How does an antibody grip a patch of β-strands and loops where exposed aromatic rings lie among charged side chains? It has to cover the greasy surface without leaving charges stranded away from water. The target posing this problem is UniProt protein Q9YH85, possibly just one domain of it.

Target sequence: ASCIVSGYGHYLTFDGFSFDFQSSCALVLCTTIHGACERSDTFPTFTVTVTAKNEDRDTSLACVVKQVEVEVFNYYIVIHRAYKYTVMINNERLYLPLKLGQGKVNIFAFGFHIVVETDFGLKVVYDWKTFLSVTIPRSFQNLTYGLCGRYNGNPDDDLVAAGGTPRFGVTDFVQSWAKRDTFCR

Starting antibody Fv: VH: QVQLVQSGAEVKKPGSSVKVSCKASGGTFSSYFMNWVRQAPGQGLEWIGGIIPSFGYARYNAKFQGRVTITVDKSTTTAYMELSSLRSEDTAVYFCARESGRSYSWGMDVWGQGTTVTVSS VL: DIQMTQSPSSLSASVGDRVTITCKASQSIDSYVAWYQQKPGKAPKFLIYAASSLQSGVPDRFSGSGSGTDFTLTISSLQPEDFATYFCQQSYDSPYTFGQGTKLEIK

Co-folded model of the target and the binder:
Amino acid sequence: ASCIVSGYGHYLTFDGFSFDFQSSCALVLCTTIHGACERSDTFPTFTVTVTAKNEDRDTSLACVVKQVEVEVFNYYIVIHRAYKYTVMINNERLYLPLKLGQGKVNIFAFGFHIVVETDFGLKVVYDWKTFLSVTIPRSFQNLTYGLCGRYNGNPDDDLVAAGGTPRFGVTDFVQSWAKRDTFCR
Amino acid sequence: QVQLVQSGAEVKKPGSSVKVSCKASGGTFSSYFMNWVRQAPGQGLEWIGGIIPSFGYARYNAKFQGRVTITVDKSTTTAYMELSSLRSEDTAVYFCARESGRSYSWGMDVWGQGTTVTVSS
Amino acid sequence: DIQMTQSPSSLSASVGDRVTITCKASQSIDSYVAWYQQKPGKAPKFLIYAASSLQSGVPDRFSGSGSGTDFTLTISSLQPEDFATYFCQQSYDSPYTFGQGTKLEIK
């Protein structure tokens, strides 16, 4: 299943629920880490975070994807639109292509996209502008949280807040998935 | 060794649709970026859009957004491009072309033979 | 969209000549340029990628250069089989865009 972020802050969850939201905070799009305890020794853990930027004086809804962060294994990968065809890996800027951990993570250009692939089937595709896609295999059903929802075939429960509490409003839902370890507006 | 073979020429009336196929052989279809490019008679090349089969979604030139649909059938290693609401200026040779590369954006190294689409009343 | 402006639009040259075709991008595109050769009635043939890298099987009389906005395709010693139309293409950003082409005619 795929989760999609597109222009104007448009989000489409794994289960087909769509919503719009504008924020310049770093937002958790998809994570296997939920709450205070991470206990999945049988599944790889990862987090994908998106940061958008509102760039339009004529429409308040226009935005671009400024930055994508992928945390997986022991790698902290930062992809920023200002530095096309490079990535930061654990605070070191590197040129594509990259093969990390003997193929556990592959990062490469593919057409006008950057692609991050893992050996367990996580795929992140970003066009350096307005399009971001996160794809996960079926084995992650019911194992994910974030703006992409639960991946359980039910779009009605996709709005689960970071604390595990269902939220009814899109604003509360999105704000609950904002990273709060830095100031943002 | 990789080959792209396209469907045959089409003659269409304005307002109708055309669907061109592109069958790939001799490689790993799921890892291609399959592109569609057209060339009007005596004119240059124009990118229509493309699809990465393993991801299952297409990207389009905004000029064609709303009139074009690009899809794949992985079981037959075939890509499709459908252009609707045809006009006389859509008369062109339509090429499929793959981009294969996992480092830099390389360009399109294998091209189909082209499909002539003629739109006339 | 990134515009690719190619010059000249046509060129006549003799076998053995050195020819140069240029392509200018409307913004910096680093080295994300490909060059194609197209003969009448045929699909384009991939020649150069990454501005200067020669595709396998392409004669070494073809070379590419440039970075940023200004790019050049050079044929060092023109052969009879080199008459064709040549296109540059940027692969930096969506949508992919091509130069308008340079028709090379052999005298």

All structures and binding effects here are model predictions, not experimental findings. Numbering runs sequentially along each chain, without an antibody scheme. Antibody residues are marked heavy or light, and all others belong to the target. Each round is compared with the current lead, initially the starting design.

What happens with heavy Glu99→Leu/Arg102→Leu and light Tyr92→Ile/Asp93→Tyr/Tyr96→Leu? Heavy Glu99 grazes Phe110 and Gly111, and heavy Arg102 forms a salt bridge with Glu117. Light Tyr92 has packing contacts and backbone hydrogen bonds with Lys84 and Tyr85, light Asp93 pairs with Lys84 and Lys129, and light Tyr96 rests against Phe112.

The predicted effect is strongly negative, and the edits are dropped. No reliable pose emerges, but losing salt bridges and aromatic contacts together is a plausible cause.

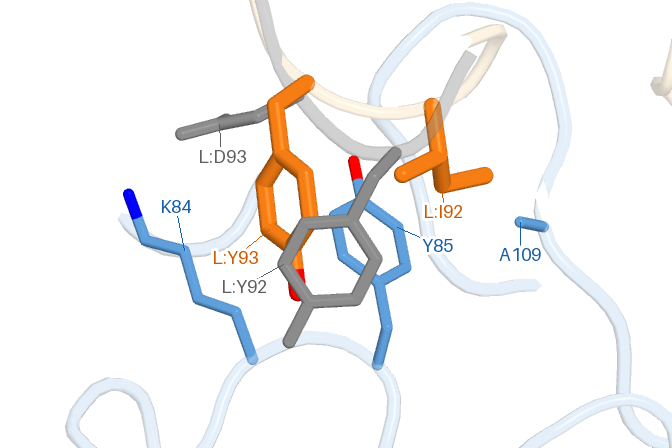
Light Tyr92→Ile/Asp93→Tyr near target Lys84, Tyr85 and Ala109, with the old binder overlaid on the new pose, old side chains gray, new ones orange and target residues blue. Dashes in these pictures mark polar contacts in a single prediction; the discussion ignores those that don't recur across predictions.

How does heavy Asn35→Ser/Phe55→Trp/Arg59→Asn fare? Heavy Asn35 has no stable target contact, and heavy Phe55 lies against Lys123 and Val125. Heavy Arg59 touches Phe112 and Phe131, hydrogen-bonds to His113 and pairs with Asp127.

Predicted binding is about the same, so the lead stays. The tryptophan adds a hydrogen bond to Thr135, while the asparagine keeps only Phe112. Gains and losses may cancel.

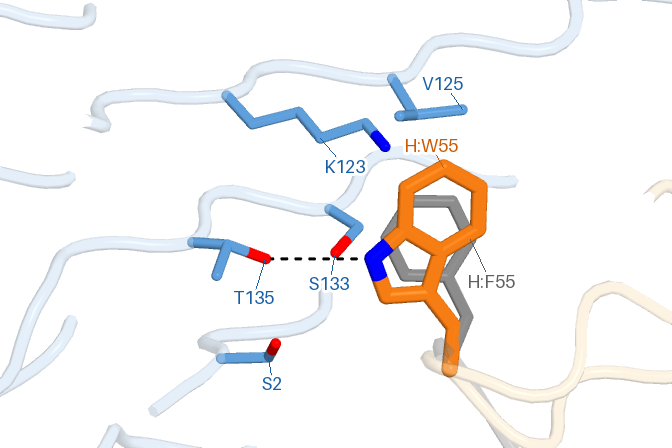
Heavy Phe55→Trp near target Lys123, Val125 and Thr135.

What about heavy Gly27→Tyr/Ser54→Glu/Arg59→Tyr/Ser105→Pro with light Ser94→Asn? Heavy Gly27 has no steady partner, heavy Ser54 brushes Lys123, heavy Ser105 brushes Gly111, and heavy Arg59 sits as before. Light Ser94 touches Phe112 and has a backbone hydrogen bond with Lys129.

This design outperforms the start in silico and becomes the current lead. Heavy Glu54 forms a salt bridge with Lys123, and heavy Tyr59 meets Phe112 while hydrogen-bonding to His113 and Asp127. Light Asn94 keeps only Phe112. The new charge pair may contribute, though no edit is tested alone.

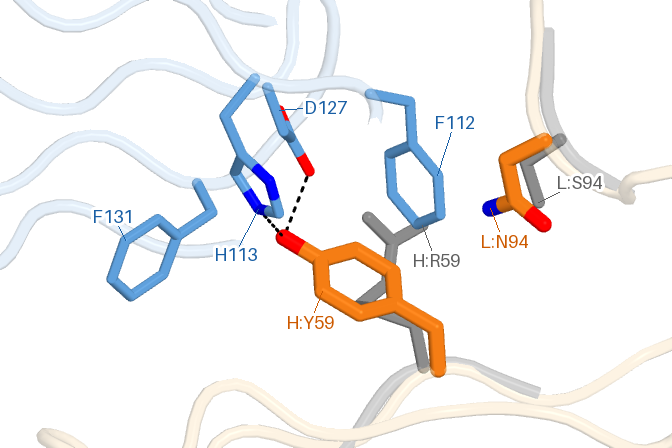
Heavy Arg59→Tyr and light Ser94→Asn near target Phe112, His113, Asp127 and Phe131.

What follows from heavy Ser31→Tyr with light Tyr92→Val/Asp93→Lys? Heavy Ser31 skims Phe110, light Tyr92 holds Lys84 and Tyr85, and light Asp93 pairs with Lys84.

The set is predicted to weaken binding greatly and is discarded. Its pose is too uncertain to read, but a lysine facing Lys84 would probably be repelled, and valine covers less surface than tyrosine.

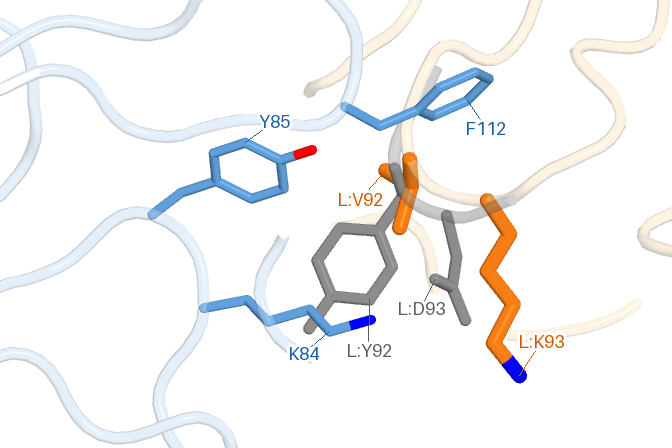
Light Tyr92→Val/Asp93→Lys near target Lys84, Tyr85 and Phe112.

Where does heavy Asn35→Ser/Tyr57→Trp/Tyr59→Asn take the design? Heavy Asn35 still lacks a partner, heavy Tyr57 leans on Phe131, and heavy Tyr59 engages Phe112, His113 and Asp127.

The edits are predicted to be harmless but bring no gain, and the lead stands. In a shifted pose, the tryptophan spans His113, Val125 and Phe131, perhaps offsetting the hydrogen bonds lost at heavy position 59.

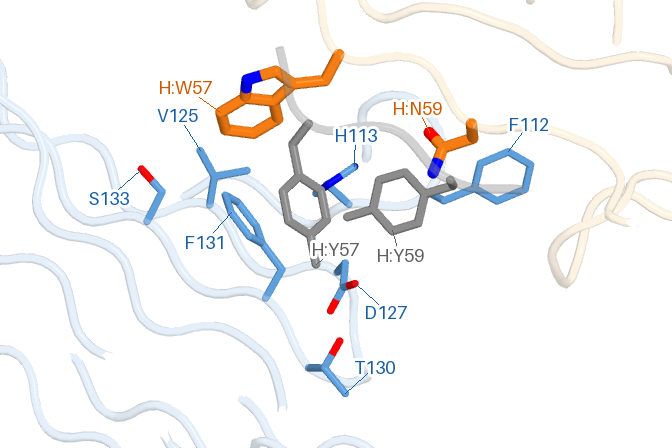
Heavy Tyr57→Trp/Tyr59→Asn near target Phe112, His113, Val125, Asp127 and Phe131.

And if the combination is heavy Asn35→Ser/Tyr59→Asn/Trp106→Ala? The first two start as in the previous round, while heavy Trp106, in CDR-H3, presses against Ala109.

The predicted effect is positive, making this the current lead. The alanine has no stable contact and the asparagine touches only Phe112, but the pose shifts, bringing heavy Phe33 onto Gly111 and heavy Phe55 onto Val115. Comparison with the previous round suggests that removing the bulky tryptophan helps the antibody settle, although the two designs also differ at heavy position 57.

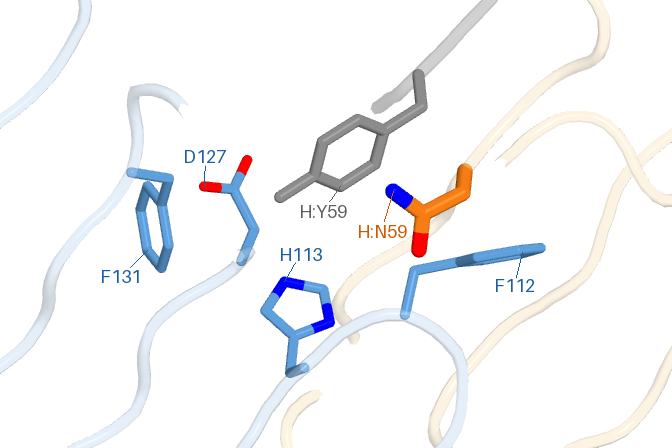
Heavy Tyr59→Asn near target Phe112, His113, Asp127 and Phe131.

What does heavy Phe55→Leu/Ala58→Thr/Ser103→Val do? Heavy Phe55 covers Val115, Lys123 and Val125, heavy Ala58 has no lasting contact, and heavy Ser103 shares a backbone-to-backbone hydrogen bond with Ala109.

The variant underperforms in silico and is set aside. The backbone bond survives, but leucine reaches only Val125, and heavy Phe33 loses Phe110. Thinner hydrophobic packing may be responsible.

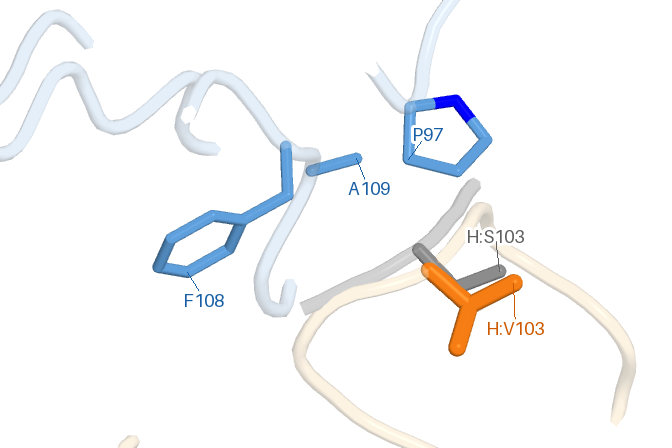
Heavy Ser103→Val near target Pro97, Phe108 and Ala109.

How about heavy Phe55→Leu/Ala58→Thr/Ser103→Thr/Ala106→Leu? The first three positions begin with the same contacts as before, and heavy Ala106 has no steady partner.

This set is predicted to be harmful, so the lead is unchanged. Heavy Thr103 keeps the backbone bond, heavy Leu106 finds no stable contact, and heavy Leu55 again holds only Val125. In this lead, the lost ring is a reasonable suspect.

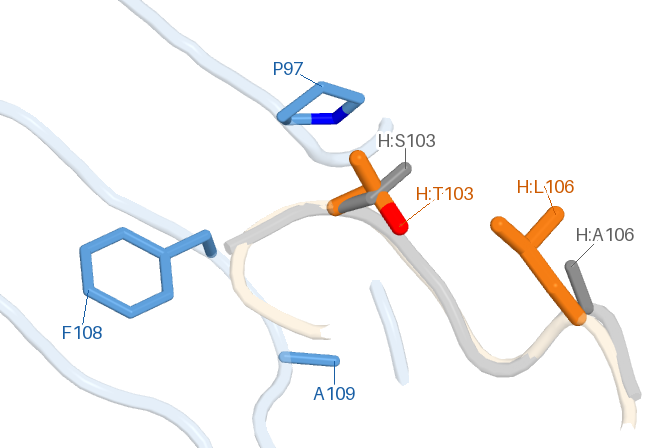
Heavy Ser103→Thr/Ala106→Leu near target Pro97, Phe108 and Ala109.

What comes of heavy Ala58→Thr/Ala106→Leu with light Ser91→Leu? Neither alanine steadily touches the target, and light Ser91 only grazes Tyr85.

Together they are predicted to strengthen binding slightly, and all three enter the current lead. The contacts are essentially unchanged and do not explain the gain. The result does make the two heavy edits less likely culprits in the previous round.

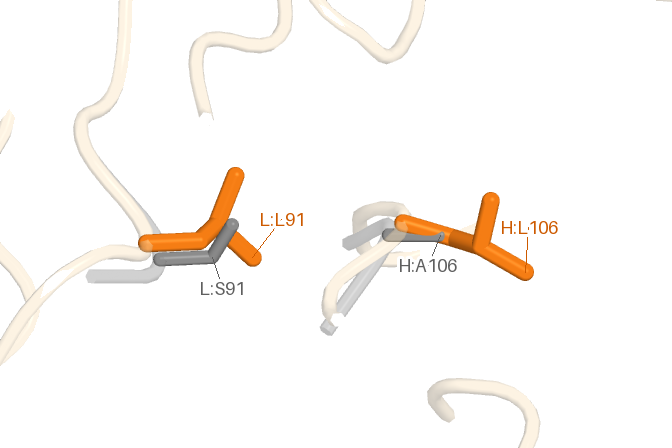
Light Ser91→Leu and heavy Ala106→Leu, with no target residue near enough to draw.

Does heavy Ser100→Pro/Ser103→Thr change anything? Heavy Ser100 has no regular target contact, and heavy Ser103 bonds to the Ala109 backbone.

The predicted effect is neutral, and neither edit is kept. The backbone bond persists. Elsewhere, heavy Asn59 gains hydrogen bonds to Phe112 and His113 while heavy Glu54 loses its salt bridge, possibly an even trade.

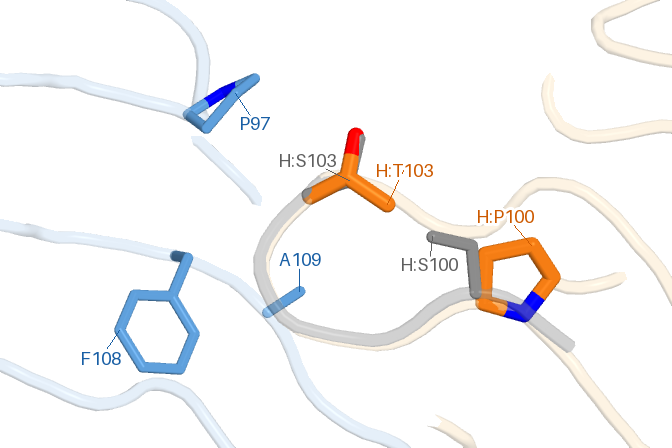
Heavy Ser100→Pro/Ser103→Thr near target Pro97, Phe108 and Ala109.

What does heavy Ser103→Thr do alone, at that same backbone contact with Ala109?

It roughly matches the lead in silico and is not adopted. The hydrogen bond remains, presumably because it does not involve the side chain.

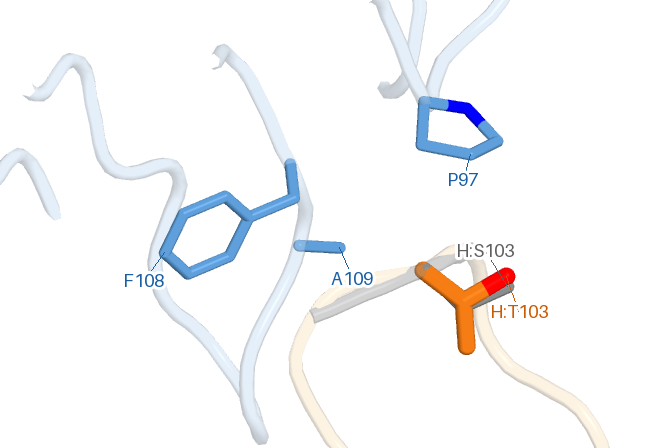
Heavy Ser103→Thr near target Pro97, Phe108 and Ala109.

How does the design respond to heavy Ser31→Asp/Ser100→Pro/Gly107→Ala? Heavy Ser31 brushes Phe110, and the other two have no stable contact.

Predicted binding hardly moves, so the lead remains. The aspartate still only brushes Phe110 and the others gain no partner, which probably explains the indifference.

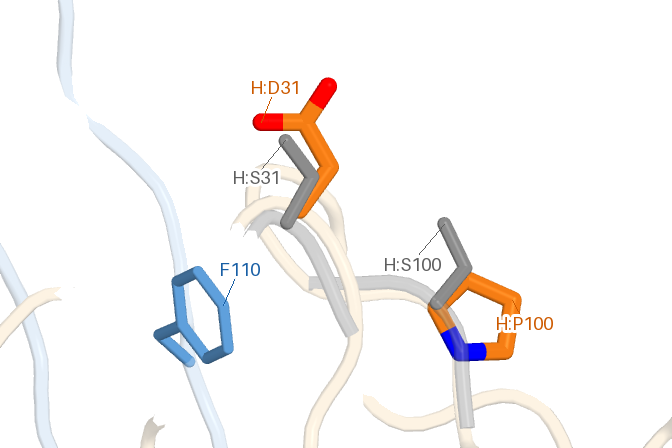
Heavy Ser31→Asp/Ser100→Pro near target Phe110.

What is the effect of heavy Phe55→Leu/Ser103→Thr on this lead? Heavy Phe55 now rests on Val115 and Val125, and heavy Ser103 still bonds to Ala109.

The pair is predicted to be harmless, though it is not carried forward. Leucine only skims Lys123 and Val125, the backbone bond holds, and heavy Asn59 gains hydrogen bonds to Phe112 and His113. These may compensate, so any cost of losing the ring seems to depend on context.

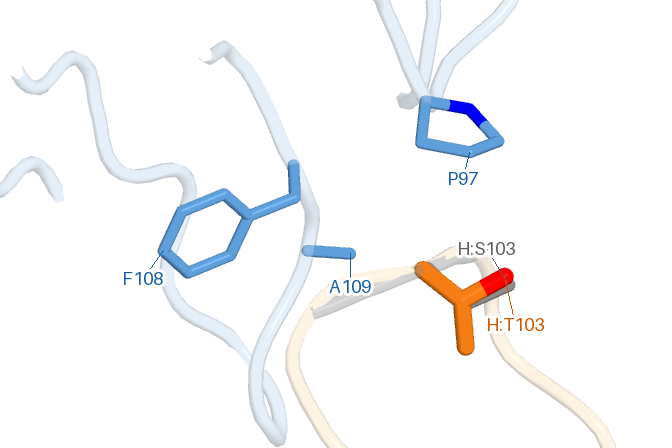
Heavy Ser103→Thr beside target Pro97, Phe108 and Ala109.

What results from heavy Ser100→Pro/Ser103→Thr with light Val33→Leu? Of these residues, only heavy Ser103 has a steady contact, its bond to Ala109.

The variant performs about as well as the lead in silico and does not replace it. The edited residues gain no contacts. Heavy Asn59 again adds hydrogen bonds, perhaps balancing lost packing and the backbone bond lost between light Tyr92 and Lys84.

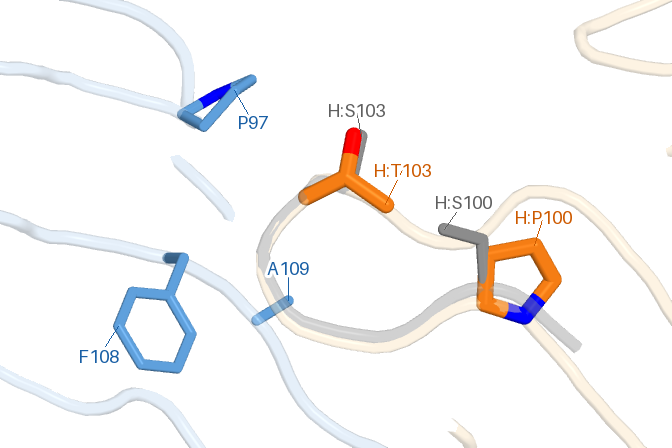
Heavy Ser100→Pro/Ser103→Thr beside target Pro97, Phe108 and Ala109.

The best design is therefore the lead from the ninth round, which far outperforms the start in silico and has a confidently modelled interface. It carries heavy Gly27→Tyr/Asn35→Ser/Ser54→Glu/Ala58→Thr/Arg59→Asn/Ser105→Pro/Trp106→Leu and light Ser91→Leu/Ser94→Asn.

Final sequence: VH: QVQLVQSGAEVKKPGSSVKVSCKASGYTFSSYFMSWVRQAPGQGLEWIGGIIPEFGYTNYNAKFQGRVTITVDKSTTTAYMELSSLRSEDTAVYFCARESGRSYPLGMDVWGQGTTVTVSS VL: DIQMTQSPSSLSASVGDRVTITCKASQSIDSYVAWYQQKPGKAPKFLIYAASSLQSGVPDRFSGSGSGTDFTLTISSLQPEDFATYFCQQLYDNPYTFGQGTKLEIK

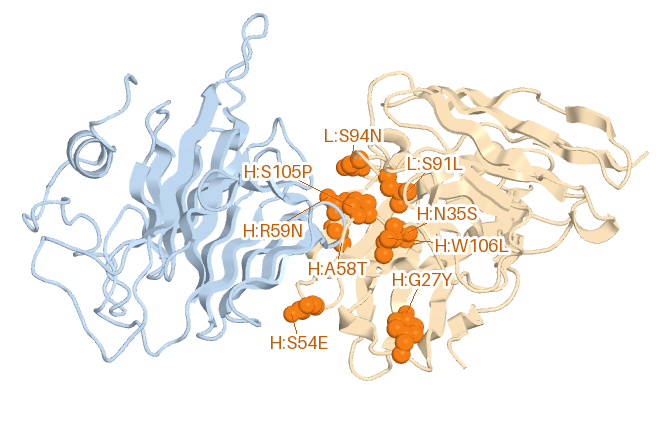
The final complex, with the target pale blue, the binder pale orange and side chains that differ from the start as orange spheres.

The predictions favor hydrophobic, largely aromatic cover over target Phe110 to His113, supplied by heavy Phe33, heavy Trp47, heavy Ile52 and light Tyr96. Heavy Phe55 and heavy Tyr57 extend it to Val115, Val125 and Phe131. Around this patch they favor complementary charges: heavy Glu54 for Lys123, heavy Arg102 for Glu117 and light Asp93 for Lys84, with light Tyr92 against Lys84 and Tyr85. CDR-H3 meets Ala109 through its backbone, so serine or threonine serves at heavy position 103. Asparagine suffices at heavy position 59, and something smaller than tryptophan appears preferable at heavy position 106.

Shrinking heavy Phe55 calls for caution, since no design that does so improves predicted binding. Above all, the predictions argue against replacing light Tyr92 and light Asp93 together, a change shared by both of the large predicted losses, although other edits accompany it each time.